The target is a type II toxin-antitoxin system VapC family toxin from Gammaproteobacteria.

Target sequence: MSGRIVADTSVFLAVALAEPERDWIVEVTADCTVLAPEVLPFEIGNALSAMVRRNRLTGDEALGVLECVRQIPVHLVPVDIDKALSLATEFNIYAYDAYFLQSAWRFSCPLLTLDKGMRRIADHLGVRMIRR

Starting nanobody, numbered sequentially: QVQLQESGGGLVQPGGSLRLSCAASGSGFRIYVMGWYRQAPGKQREQVATILLSSQTKYADSVKGRFTISRDNAKNTVYLQMNSLKPEDTAVYYCNARARSPGDETEDSWGQGTQVTVSS

Folding the sequences together gives this model.
């Protein structure tokens, strides 16, 4: 077993939207168990709806991307809202980001994210990051 | 630079208790994570317990239920209460602090270590 990692919303969207980072994400996660907090599906929905409102996707395209995301293997883990909120207020970030960071710290898992802000906070917490 | 000073190590019988302390000193740093690691002769250093500024904790499986980490943020001091000590807990215990400097650079600092010996 190669190990467990926590991946955030940006990773799942990059794969489903075939962003330039897709191939290396698939490669670095090939032998990993991918974890994410149980809020992940709602974050995906929020991100896709924002893309539709910005005319980056049609509604039908957003639904198609959602189906692609569902094909990505992930193990959803419970969220401790109190601990995540404490982290969010400490670093002045949204709770959405804190759920992923708290999960990675809690399980001693590396974090995979494309978000530079997430990587900076992970560094402060001593959460290892998967980099290309 | 954050400087760390451990204390509280010693010799104790199996089943006994010890309390380790580690005081962090330095200016201009915000210490997000403090923790305890240990290294037995001939083995790699391993995490024992860590604690966030928010007081969230995590422990190595081998010490859960027996060790308790806590911190006093006003004093930048971390403690490790070690109960029900076993011979396999014998090691040099190192304090670690992960801090952000005024320049937003993250640094790990390590103490010099304190010996804990559990012998029957």
């Amino acid at each position: 077993m190669s190990g467990r990692i926590v991946a955030d919303t940006s990773v799942f969207l990059a794969v489903a939207l075939a962003e330039p980072e897709r191939d290396w994400i698939v490669e670095v996660t090939a032998d990993c168990t991918v974890l994410a907090p149980e809020v992940l599906p709602f974050e995906i929905g929020n991100a896709l709806s924002a893309m539709v409102r910005r005319n980056r996707l049609t509604g039908d395209e957003a639904l198609g991307v959602l189906e692609c995301v569902r094909q990505i293997p992930v193990h959803l883990v419970p969220v401790d809202i109190d601990k995540a909120l404490s982290l969010a207020t400490e670093f002045n970030i949204y709770a959405y980001d804190a759920y992923f960071l708290q999960s990675a710290w809690r399980f001693s898992c590396p974090l995979l994210t494309l978000d530079k802000g997430m990587r900076r906070i992970a560094d402060h917490l001593g959460v290892r990051m998967i980099r290309r | 630079q954050v400087q760390l000073q451990e204390s509280g190590g010693g010799l104790v019988q199996p089943g006994g208790s010890l309390r380790l302390s580690c005081a962090a000193s330095g200016s201009g740093f915000r210490i997000y994570v403090m923790g305890w690691y240990r290294q037995a002769p001939g083995k790699q250093r391993e995490q024992v317990a860590t604690i966030l500024l928010s007081s969230q904790t995590k422990y190595a499986d081998s010490v859960k239920g027996r060790f308790t980490i806590s911190r006093d943020n006003a004093k930048n001091t971390v403690y490790l209460q070690m109960n029900s000590l076993k011979p396999e807990d014998t090691a040099v215990y190192y304090c670690n602090a992960r801090a952000r400097s005024p320049g937003d650079e993250t640094e790990d600092s390590w103490g010099q270590g304190t010996q804990v010996t559990v012998s029957s």

All structures and effects here are computed by comparing predicted interfaces, not measured.

## Mutant 1

Does Y32V/R100N favour binding or disfavour it?

Prediction: Strongly disfavours it. In the starting binder, Tyr32 rests against the target's Phe91 and His124, and Arg100 also meets His124. The mutant has no reliable pose, perhaps because shorter side chains cannot cover this aromatic patch. The starting design remains the parent sequence.

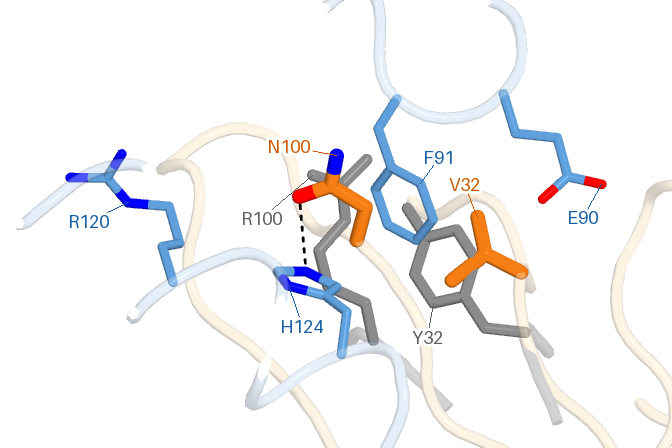
Y32V/R100N near the target's Glu90, Phe91, Arg120 and His124, with old side chains gray, new ones orange and target residues blue. Here and below, any dashes link polar atoms that lie close in one sampled model; the text counts only contacts that most of the models share.

## Mutant 2

Does binding get worse or better with S55Y/Q56D?

Prediction: Better, most likely. Like Gln56, Asp56 touches the target's Lys83 and Trp105 and hydrogen-bonds to Gln102, though it loses the bond to Lys83's backbone. Tyr55 grazes Lys83, where serine made no lasting contact. Negative charge may suit the nearby lysine, but neither swap is tested alone. This becomes the parent sequence.

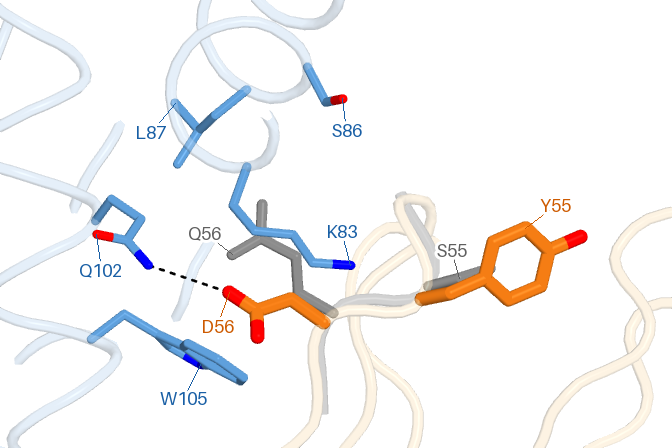
S55Y/Q56D near the target's Lys83, Gln102 and Trp105.

## Mutant 3

Is D56M/K58Q positive, negative or null for affinity?

Prediction: Strongly negative, most likely. Gln58 keeps lysine's hydrogen bonds to the target's Ser108 and Trp105 backbone. Met56 still packs against its neighbours but gives up the bond to the target's Gln102. That loss, or removing the charges, may outweigh added packing by the binder's Val33 and Tyr55. The parent sequence stands.

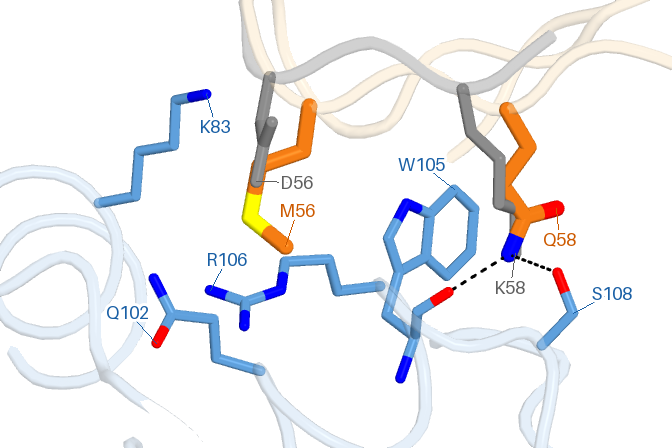
D56M/K58Q near the target's Lys83, Gln102, Trp105 and Ser108.

## Mutant 4

Imagine a binder differing from the parent sequence only by R30F/Y32R. How would its affinity compare?

Prediction: Much lower. The swaps remove Arg30's salt bridge to the target's Glu90 and Tyr32's ring from against Glu90, Phe91 and His124. Either loss could explain why no dependable pose emerges. Both swaps are dropped.

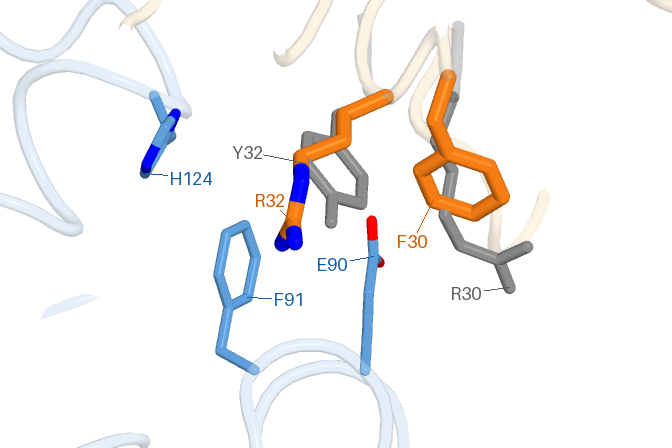
R30F/Y32R near the target's Glu90, Phe91 and His124.

## Mutant 5

Does Y32H/Y55G favour binding or disfavour it?

Prediction: Favours it. His32 gives up tyrosine's contact with the target's His124, but stays against Glu90 and Phe91 and adds a hydrogen bond to Glu90. Gly55 sheds only a faint touch on the target's Lys83. A compact, polar ring plausibly suits this spot, though glycine may contribute. Both swaps enter the parent sequence.

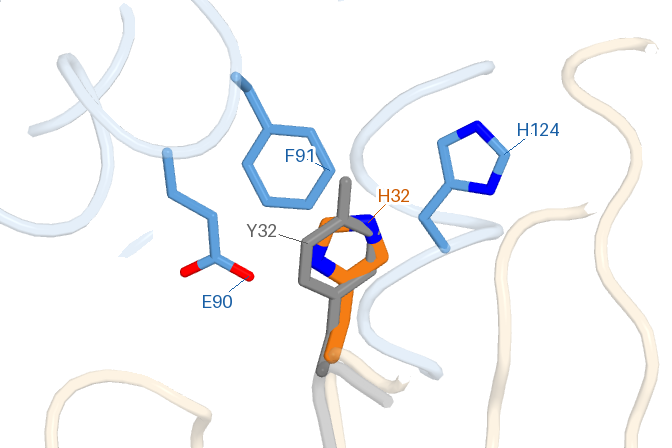
Y32H near the target's Glu90, Phe91 and His124.

## Mutant 6

Is binding worse or better with K58H/R98K?

Prediction: Much worse, most likely, with no trustworthy pose. Lys58 had hydrogen-bonded to the target's Ser108 and Trp105 backbone, while Arg98 engaged Asp123 through a salt bridge and a backbone hydrogen bond. Histidine may lack the reach, and lysine lacks arginine's branched bonding tip. Neither swap is kept.

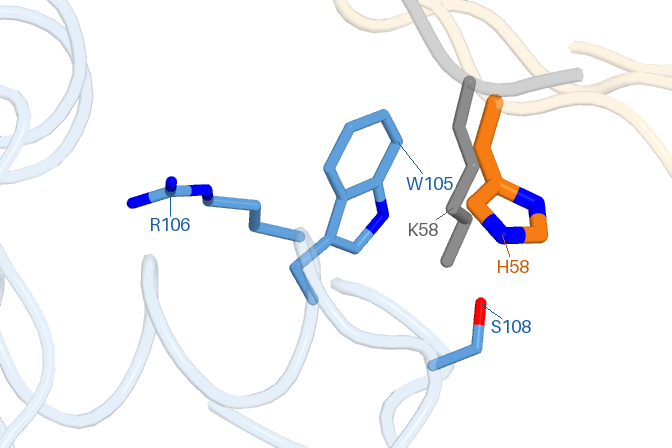
K58H near the target's Trp105, Arg106 and Ser108.

## Mutant 7

Would you rate T50S positive, negative or null for affinity?

Prediction: Null, most likely. Threonine and serine both merely brush the target's Trp105, so the lost methyl group seems to matter little. The parent sequence keeps Thr50.

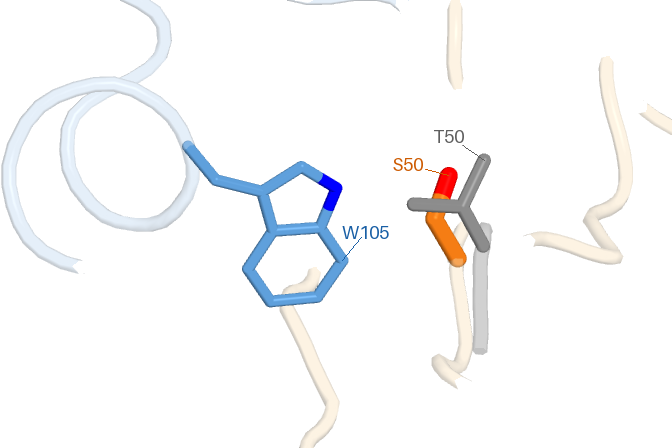
T50S beside the target's Trp105.

## Mutant 8

Suppose the parent sequence carries L52I/D104Y. How would affinity compare?

Prediction: Much lower. Ile52 lies against the target's Trp105 as leucine did, but Tyr104 loses aspartate's salt bridge to Arg120 and hydrogen bond to His124. Among other shifts, the binder's Thr106 stops hydrogen-bonding to the target's Asp123. Losing the acid is the likelier cause, though it is not isolated. The mutant is set aside.

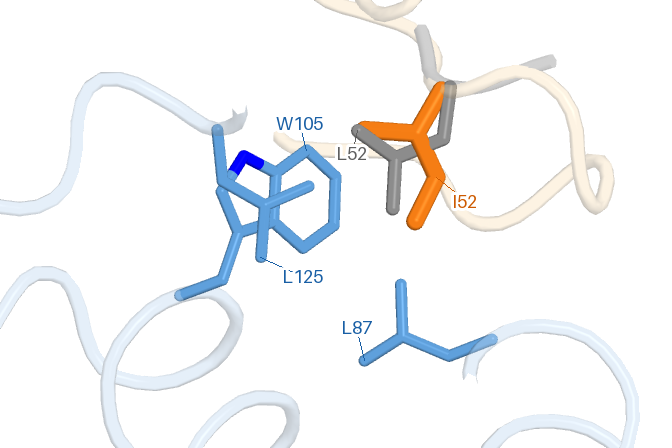
L52I near the target's Leu87, Trp105 and Leu125.

## Mutant 9

Does L53R favour binding or disfavour it?

Prediction: Favours it. Arg53 packs against the target's Glu90, as leucine did, and the binder's His32 regains contact with the target's His124. No salt bridge appears, but positive charge beside an acid plausibly helps. Arg53 joins the parent sequence.

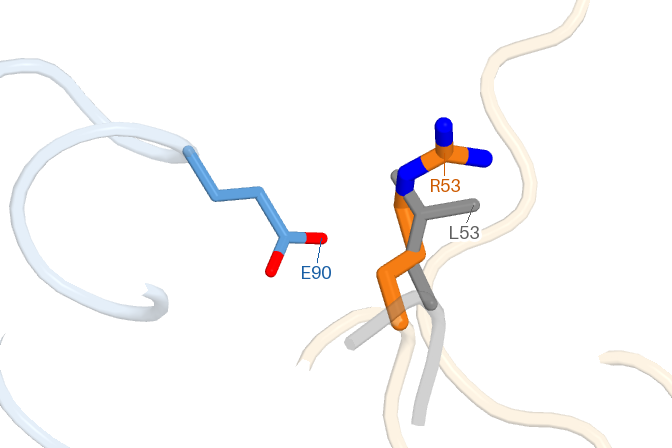
L53R beside the target's Glu90.

## Mutant 10

Does binding get worse or better with R53Q/R100Y?

Prediction: Much worse, most likely. Gln53 still meets the target's Glu90, and Tyr100 still meets His124 while removing a positive charge from beside Arg120. These contacts do not explain the drop, though losing charge near Glu90 may contribute. Both arginines stay.

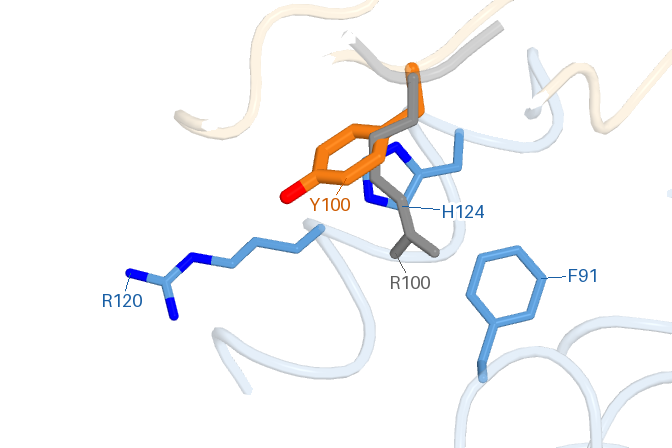
R100Y near the target's Phe91, Arg120 and His124.

## Mutant 11

Is H32N positive, negative or null for affinity?

Prediction: Negative, most likely. Asn32 loses histidine's hydrogen bond to the target's Glu90 and only skims Glu90, Phe91 and His124. The binder's Arg30 gains a salt bridge to Glu90, apparently too little compensation. Polarity without a ring seems insufficient here, and His32 stays.

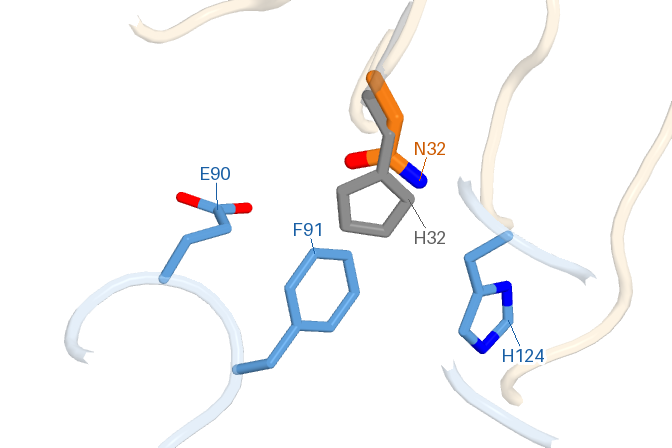
H32N near the target's Glu90, Phe91 and His124.

## Mutant 12

Imagine changing the parent sequence only by F29V/S54T. How would affinity compare?

Prediction: Roughly unchanged. Neither residue at binder position 29 holds a contact, while Thr54 trades serine's packing on the target's Lys83 for Ser86 and Leu87, seemingly an even exchange. Neither swap is adopted.

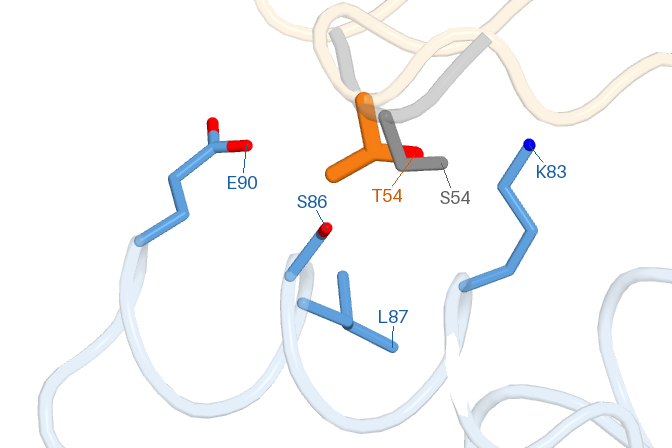
S54T near the target's Lys83, Ser86 and Leu87.

## Mutant 13

Does L52E/R100S favour binding or disfavour it?

Prediction: Strongly disfavours it, leaving no reliable pose. Glutamate replaces the oily Leu52 that lay against the target's Trp105, and serine is probably too short to reach His124 as Arg100 did. Either could be responsible. The parent sequence stands.

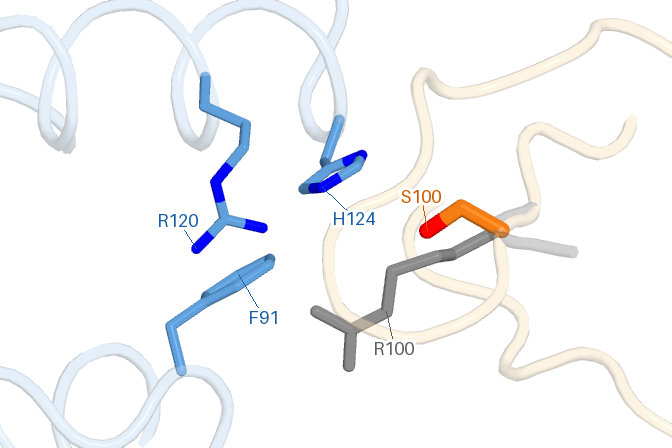
R100S, overlaid on the earlier design's pose, near the target's Phe91, Arg120 and His124.

## Mutant 14

Is binding worse or better with R98S/D104E?

Prediction: Much worse, most likely, and the pose becomes uncertain. Serine cannot reproduce Arg98's salt bridge to the target's Asp123. Glutamate keeps Asp104's charge, but its extra length might misalign the pairing with the target's Arg120. Both swaps are dropped.

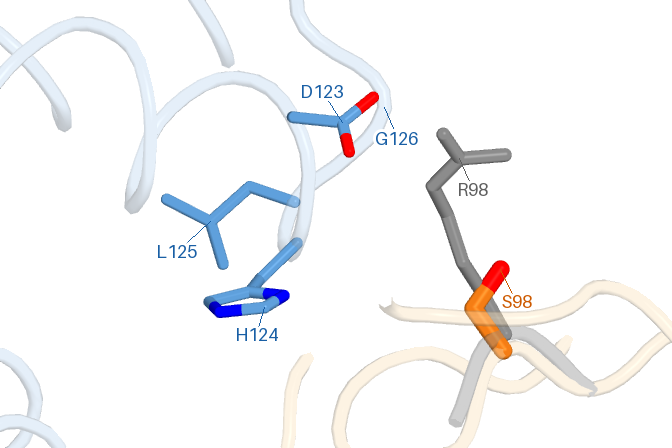
R98S, overlaid on the earlier design's pose, near the target's Asp123, His124 and Gly126.

## Mutant 15

Would you rate V33A/D56E positive, negative or null for affinity?

Prediction: Strongly negative, most likely. Ala33 scarcely reaches the target's Leu125, which valine packed against. Asp56 by now forms a salt bridge with the target's Arg106; Glu56 loses it and hydrogen-bonds to Gln102 instead. New packing by the binder's Thr50 and Thr106 apparently cannot offset these changes. Neither swap is kept.

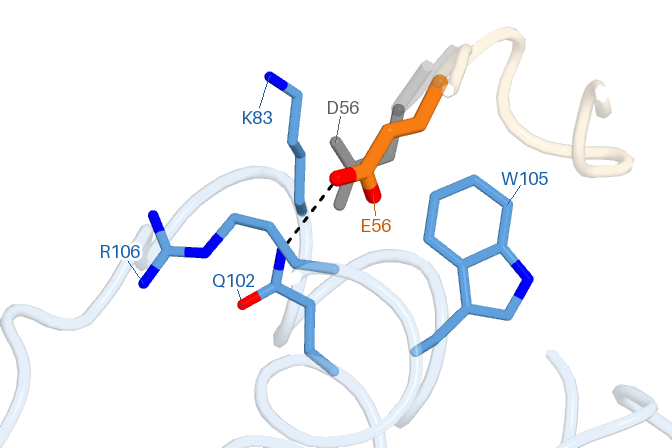
D56E near the target's Lys83, Gln102, Trp105 and Arg106.

## Mutant 16

Suppose the parent sequence carries only E107V. How would affinity compare?

Prediction: Comparable. Neither glutamate nor valine makes lasting contact with the target, which probably explains the indifference. Glu107 stays.

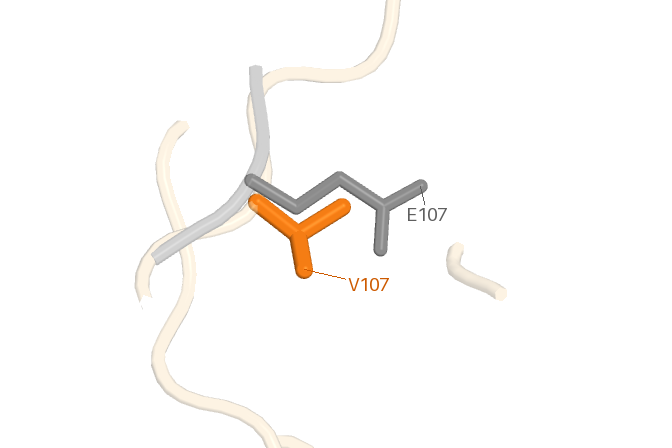
E107V, with no target residue close enough to draw.

## What the target wants

The best design is mutant 9, carrying Y32H/L53R/S55G/Q56D. It is predicted to bind far better than the start, with a confidently modelled interface.

Final sequence: QVQLQESGGGLVQPGGSLRLSCAASGSGFRIHVMGWYRQAPGKQREQVATILRSGDTKYADSVKGRFTISRDNAKNTVYLQMNSLKPEDTAVYYCNARARSPGDETEDSWGQGTQVTVSS

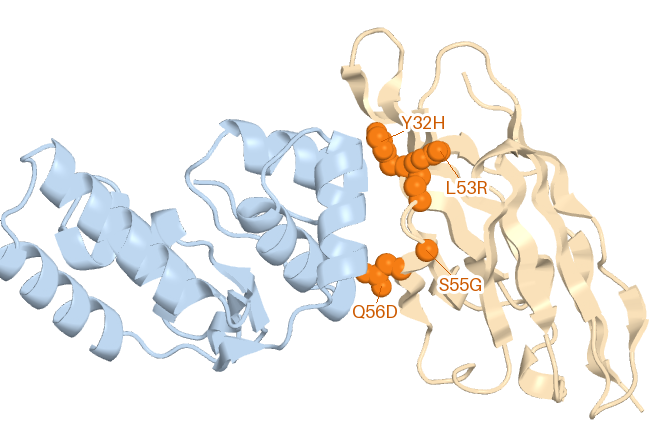
The final complex, with the target pale blue, the binder pale orange and changed side chains as orange spheres.

The predictions favour a hydrogen-bonding ring, His32, against the target's Glu90, Phe91 and His124, with positive Arg53 beside Glu90. Single swaps support both choices.

Other preferences rest on paired swaps and are less certain. They favour hydrophobic Val33 and Leu52 against the target's Leu125 and Trp105, a short acid at binder position 56 near Lys83 and Arg106, and Lys58 reaching Ser108 and the Trp105 backbone. In the binder's CDR3, they favour Arg98 pairing with the target's Asp123, Asp104 with Arg120, and Arg100 lying against His124 despite the like charge nearby. The binder's Thr106, never swapped, hydrogen-bonds to Asp123 and His124.

Binder positions 29, 50, 54 and 107 appear to tolerate the swaps tried. The predictions argue against losing the ring at 32, shrinking or charging the hydrophobic contacts, and disturbing the salt bridges, even with replacements of the same charge.